Minibinder variants against a bacterial four-helix bundle protein

The site posed a problem of mixed chemistry. Its helices carried aromatic and aliphatic side chains among acidic and basic ones, so a binder had to cover nonpolar surface without stranding charges away from water. The target was a bacterial four-helix bundle protein, and the binder was a 69-residue minibinder. All structures were modelled, and all effects on binding were predicted from them rather than measured.

Target sequence: MDYRPIPDRTFEFAVRITKLCSHLDQQPGTPRLLANQLFRSGTSIGANIAESGSAESDRDFISKQSIALKEAKETRYCLRLLIQSEMIPETKVSSLLDECEQLIKIISKSILTAKRKLK

Starting binder: SNYLNFRKSFEFPDEPEANERIKSILRNFSLEELKRLYKAWEEALKRRPGSRSAKIMLKLLAEVIKEKQ

The predicted pose of the binder on its target:
């Protein structure tokens, strides 16, 4: 069982995304463009999770978590695109994609739980 | 094993060339976005005071923020 708090997991994820993007940025054209998109979405997950920790209401918490979820799904799309386009071997990013999938599940559950409290 | 080696090659180096590549990416963001990222990484450093990656990223963010002000 991974017991790391979500802010720590999303921070470590952002570090790994940053390193991947730096690698991709060495290649002009499409890889560099994807690096920009991947960096923005991948690091924004943690930023929105951190903001949700100081949310002013349950509705504000859900809003921040929902933005983090959207960013996580965009990150998953970019990672899948990198694999499908063969810009980087799947074996080099598979654990990062797996973590992204886990973050999506965790954030989705957090949102559902918070929404039930409003009802 | 190859998966682990790839992962290690992406560890956050404190090297001038790598740092410049990260800053090149950061320059594509607005000042507002950079300040939000700075706060998130600052909170991460508070939770993990020994994080070299957080220290390096905060330094790079501060440098790019200064360039845009």

Each mutant was compared with the template, meaning the best design up to that point, initially the starting binder. All edits were in the binder.

1. The first mutant combined F to Y at position 6 with F to I at position 12. Relative to the template, its predicted affinity was lowered. These loop edits added a hydroxyl to one ring and replaced another ring with a branched side chain. Neither design could be placed reliably on the target, so contacts did not explain the loss.

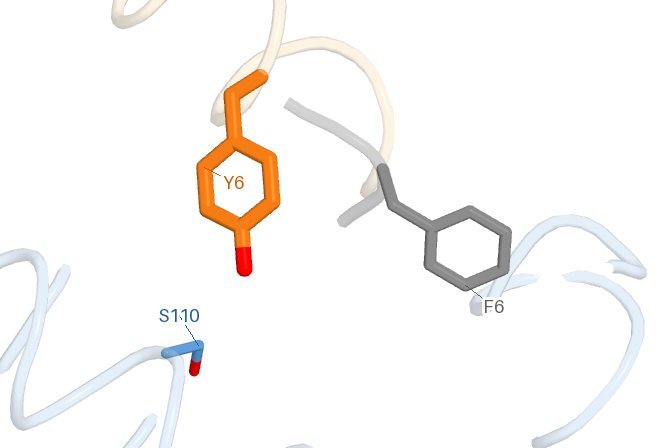
F to Y at position 6 with target S110, the old binder overlaid on the new pose; close-ups show the old side chain in gray, the new one in orange and target residues in blue. Throughout, dashed lines are the polar contacts of just the one model drawn; some don't hold up in repeat predictions, and the text doesn't count them.

2. With L to D at position 26 and F to L at position 29, the modelled affinity appeared lower than the template's. The first helix gained a negative charge, and the following loop lost an aromatic ring. The reduction in nonpolar surface may have mattered, but the binding geometry was uncertain before and after.

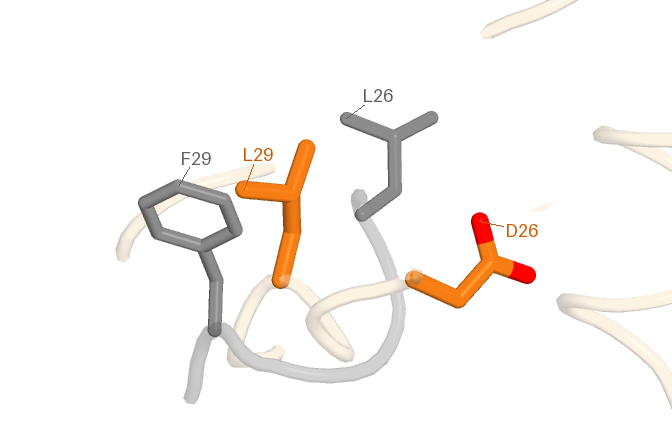
F to L at position 29 and L to D at position 26, the old binder overlaid on the new pose, with no target residue near enough to draw.

3. For the mutant with E to Q at position 11 and R to K at position 21, the predicted strength of binding shrank. Both edits were conservative, neutralizing a loop acid and keeping a positive charge in the first helix. No dependable contacts were available to account for the result.

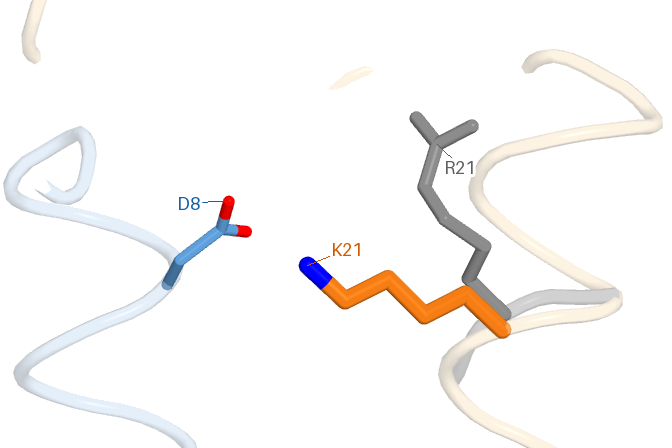
R to K at position 21 with target D8, the old binder overlaid on the new pose.

4. Our calculations indicated that N to L at position 28 disfavored complex formation. In the first helix, an amide able to form hydrogen bonds gave way to a hydrocarbon of similar size. The position may have preferred a polar group, although the models identified no partner for it at this stage.

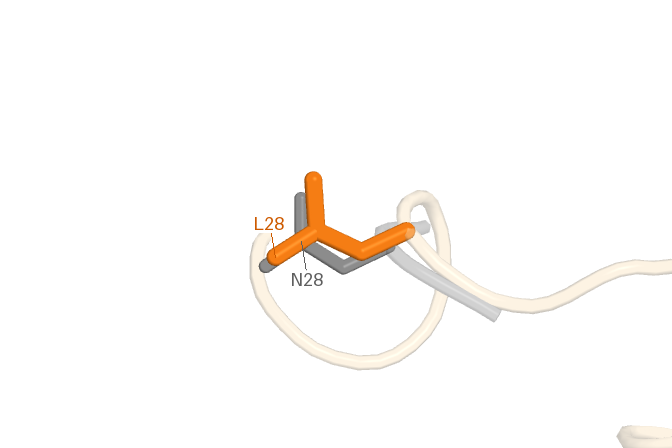
N to L at position 28, the old binder overlaid on the new pose, with no target residue in drawing range.

5. The binder carrying F to L at position 10 and E to Q at position 11 underperformed the template in predicted binding. Adjacent loop residues lost a ring and a charge. Both mutants containing binder Q11 had now fared worse, but each had a second edit and an unsettled position on the target, so the cause stayed open.

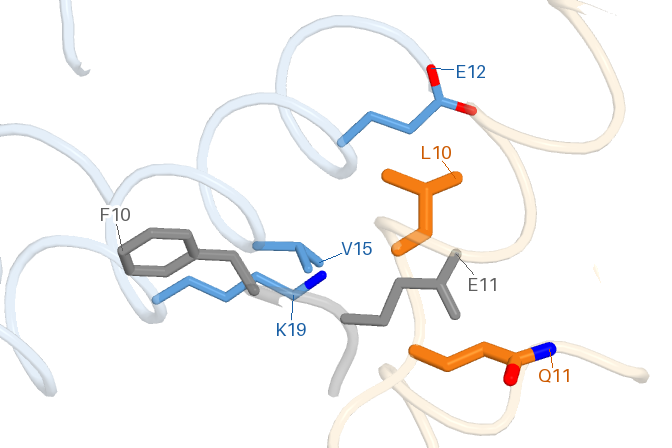
F to L at position 10 and E to Q at position 11 with target E12, V15 and K19, the old binder overlaid on the new pose.

6. E to G at position 11 with I to A at position 25, assessed against the target, gave a computed loss in affinity. Glycine can loosen a loop, and alanine removed most of a nonpolar side chain from the first helix. Either could have contributed, and there was no trustworthy interface to distinguish them.

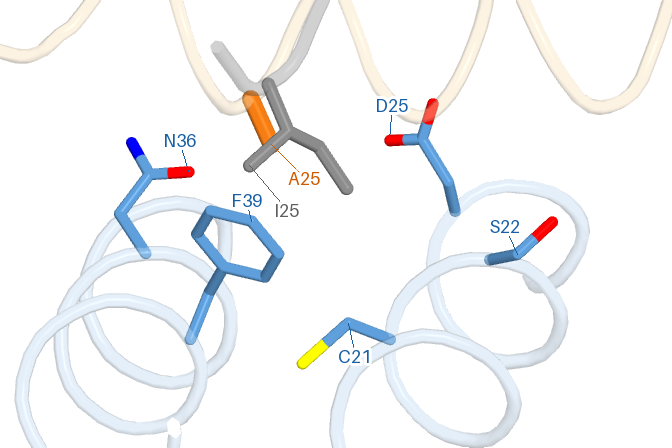
I to A at position 25 with target C21, S22, D25, N36 and F39.

7. Next came L to T at position 37. Relative to the template, predicted affinity was neither clearly raised nor lowered. The contacts of the original leucine, in the second helix, were unknown, and the smaller, more polar threonine had no consistent partner on the target. The edit was not kept.

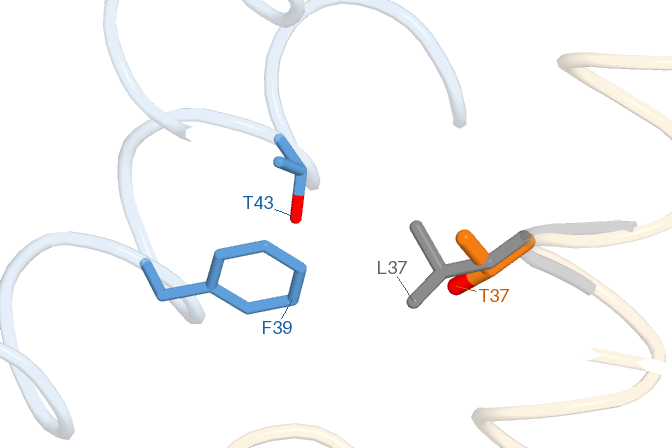
L to T at position 37 with target F39 and T43.

8. With F to L at position 6, the modelled affinity seemed about the same as the template's. The loop residue stayed hydrophobic but lost its ring, which suggested that aromatic character mattered little here. The binder's placement remained unresolved.

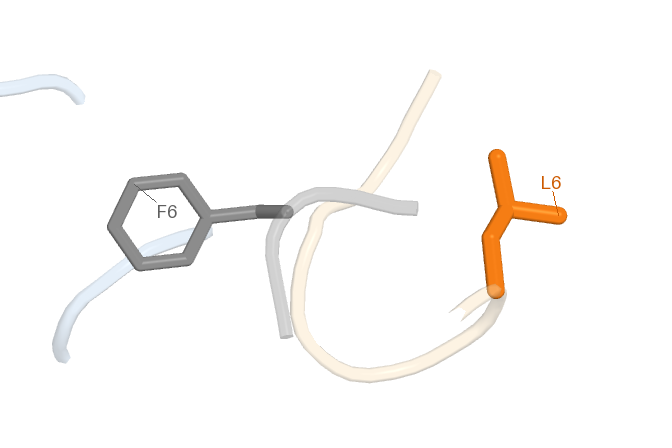
F to L at position 6, the old binder overlaid on the new pose, with no target residue near enough to draw.

9. For E to N at position 33, the expected strength of binding fell. The edit shortened a side chain in the second helix and removed its charge. Asparagine also suits helices less well than glutamate, so charge or helix stability could have been involved, though neither design offered reliable contacts to check.

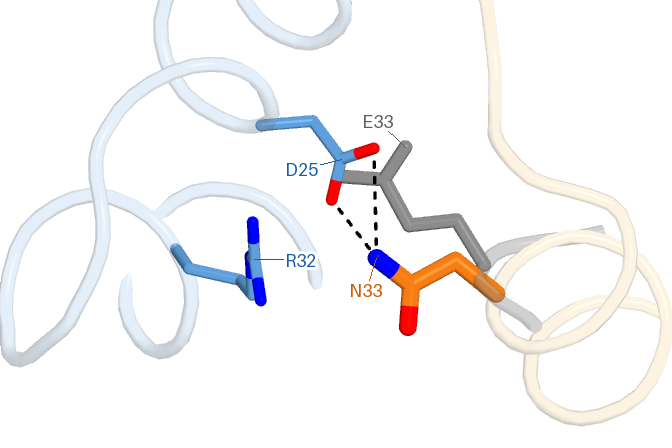
E to N at position 33 with target D25 and R32, the old binder overlaid on the new pose.

10. Our calculations indicated that F to L at position 10 together with N to L at position 28 worked against complex formation. This agreed with mutant 4, where the edit at position 28 was unfavorable alone. The loop edit's share was unclear, and the complex was again poorly defined.

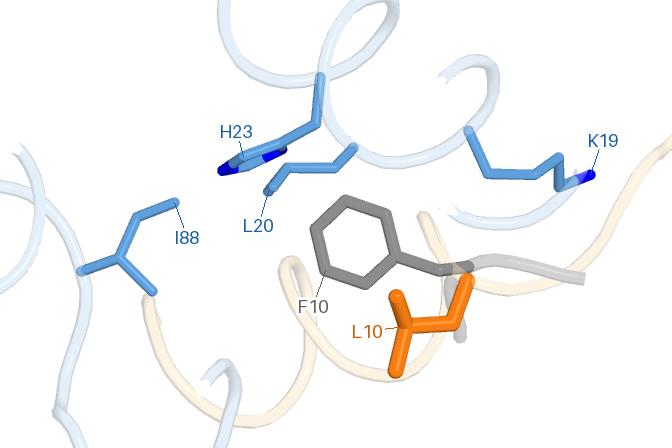
F to L at position 10 with target K19, L20, H23 and I88.

11. The binder carrying Y to F at position 3 and F to L at position 10 roughly matched the template in predicted binding. Losing a hydroxyl and a ring from these loop positions either mattered little or had offsetting effects, and the uncertain geometry could not show which. The starting binder was still the template.

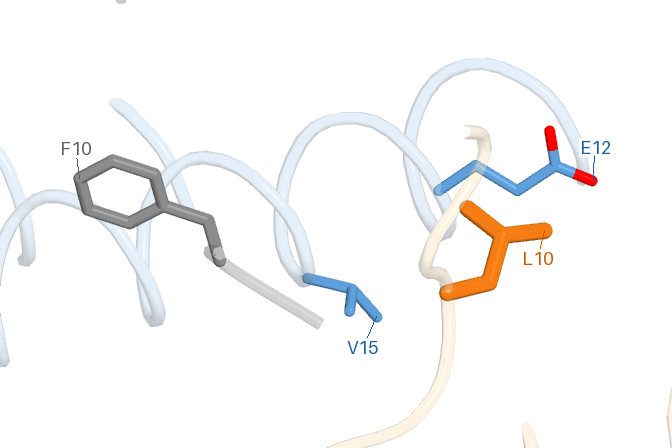
F to L at position 10 with target E12 and V15, the old binder overlaid on the new pose.

12. Y to N at position 3 with S to F at position 51, assessed against the target, gave a large predicted gain in affinity. Neither loop position had assignable contacts beforehand. In the mutant, binder N3 made no lasting contact, while binder F51 rested against target F11 and V15. A ring in place of a small polar side chain plausibly helped to bury this nonpolar patch, but neither edit was tested alone, so the gain belonged to the pair. Both were carried forward in the new template.

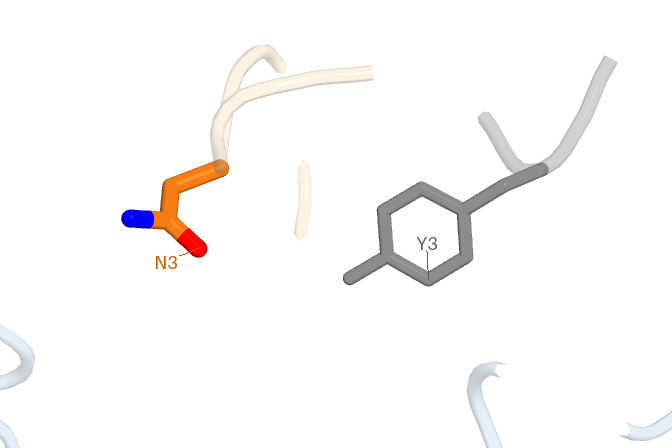
Y to N at position 3, the old binder overlaid on the new pose, with no target residue in drawing range.

13. The next edit was I to L at position 25. Relative to the template, predicted affinity was raised. From the first helix, isoleucine had lain against target C21, D25 and F39. Leucine kept these neighbors and also reached target A35, although binder M57 lost its contact with target F39. Leucine has the same size but branches farther from the backbone, which may have fitted this largely nonpolar surface better. This mutant became the template.

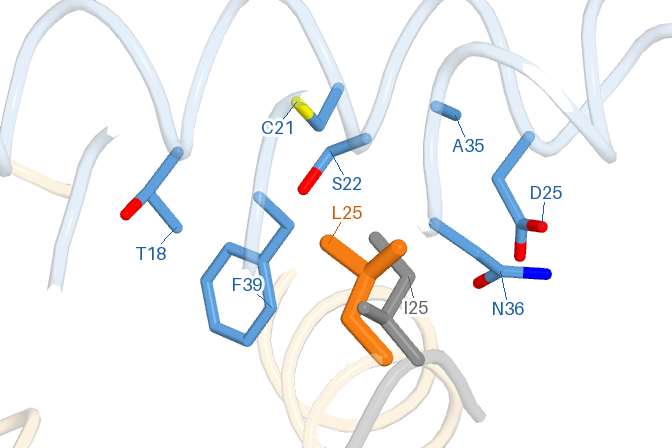
I to L at position 25 with target T18, C21, S22, D25, A35, N36 and F39.

14. With F to V at position 10, the modelled affinity appeared level with the template's. The loop phenylalanine had leaned on target R16 and K19, whereas valine made a backbone hydrogen bond to K19. Binder R48 also lost its packing against target E12. The hydrogen bond may have offset the lost packing, and the template was retained.

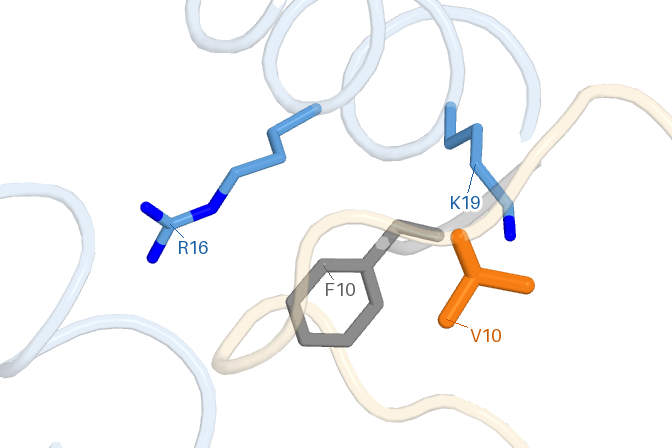
F to V at position 10 with target R16 and K19.

15. For I to Q at position 22 with R to W at position 47, the predicted strength of binding shrank sharply. In the first helix, isoleucine had sat against target T18, but glutamine only grazed target S22. In the second, tryptophan kept arginine's contact with target P7 but lost its salt bridge to target D8. The binder shifted, and its R48 no longer packed against D8. Losing both a nonpolar contact and a charge pair probably unsettled the interface, though the effects could not be separated. Neither edit was kept.

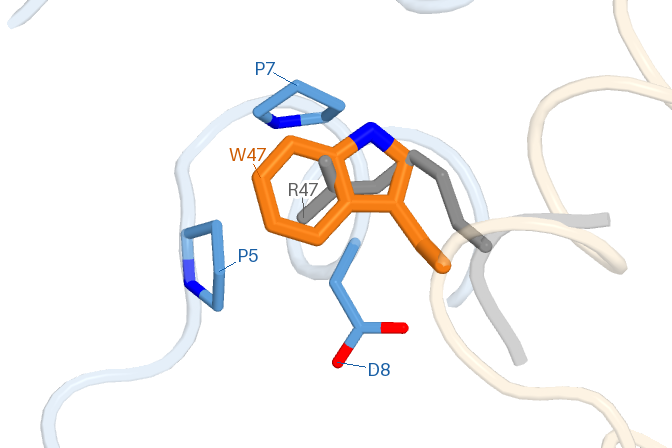
R to W at position 47 with target P5, P7 and D8.

16. Our calculations indicated that F to K at position 10 was about neutral toward complex formation. The ring's packing against target R16 and K19 gave way to glancing contact with target V15 and K19, and binder R48 again lost its packing with target E12. Since valine and lysine were both tolerated, the ring probably contributed little overall. The template stayed unchanged.

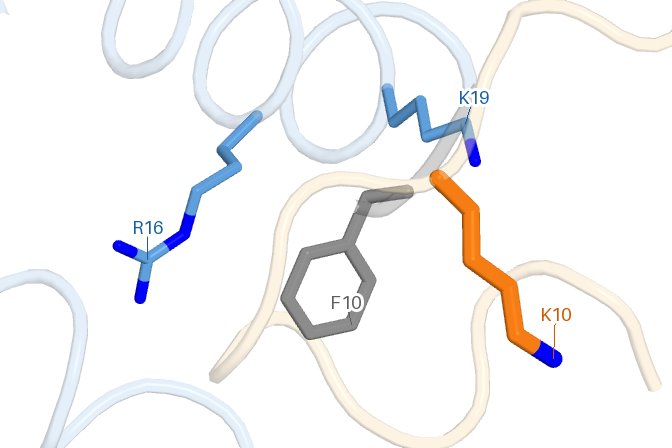
F to K at position 10 with target R16 and K19.

The best design overall was mutant 13, which was predicted to bind far better than the start and had a confidently modelled interface. It carried Y to N at position 3, I to L at position 25 and S to F at position 51.

Final binder: SNNLNFRKSFEFPDEPEANERIKSLLRNFSLEELKRLYKAWEEALKRRPGFRSAKIMLKLLAEVIKEKQ

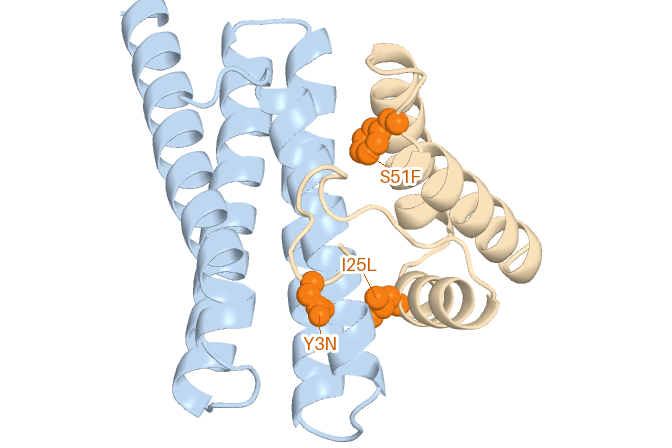
The whole final complex, with the target in pale blue, the binder in pale orange and side chains that differ from the start as orange spheres.

The predictions favored hydrophobic cover for two patches on the target. Around target F11 and V15, this came from the binder's aromatic W41 and F51 and its small A40 and A44. Around target F39, it came from binder L25, L26 and F29, with leucine preferred to isoleucine at position 25. Between the patches, binder F12 and I22 covered target T18.

The favored design also matched the surrounding charges, pairing binder R21 with target D25, binder E33 with target R40, binder R36 with target E51, and binder R47 and R48 with target D8 and E12. Binder S24 and N28 formed hydrogen bonds to target D25 and N36, respectively. Most of these roles were read from the final model rather than isolated by single edits.

Binder position 10 tolerated quite different side chains. The predictions argued against replacing the amide at position 28 with leucine or the acid at position 33 with asparagine, both tested in the starting binder, and strongly against combining a polar glutamine at position 22 with an uncharged tryptophan at position 47.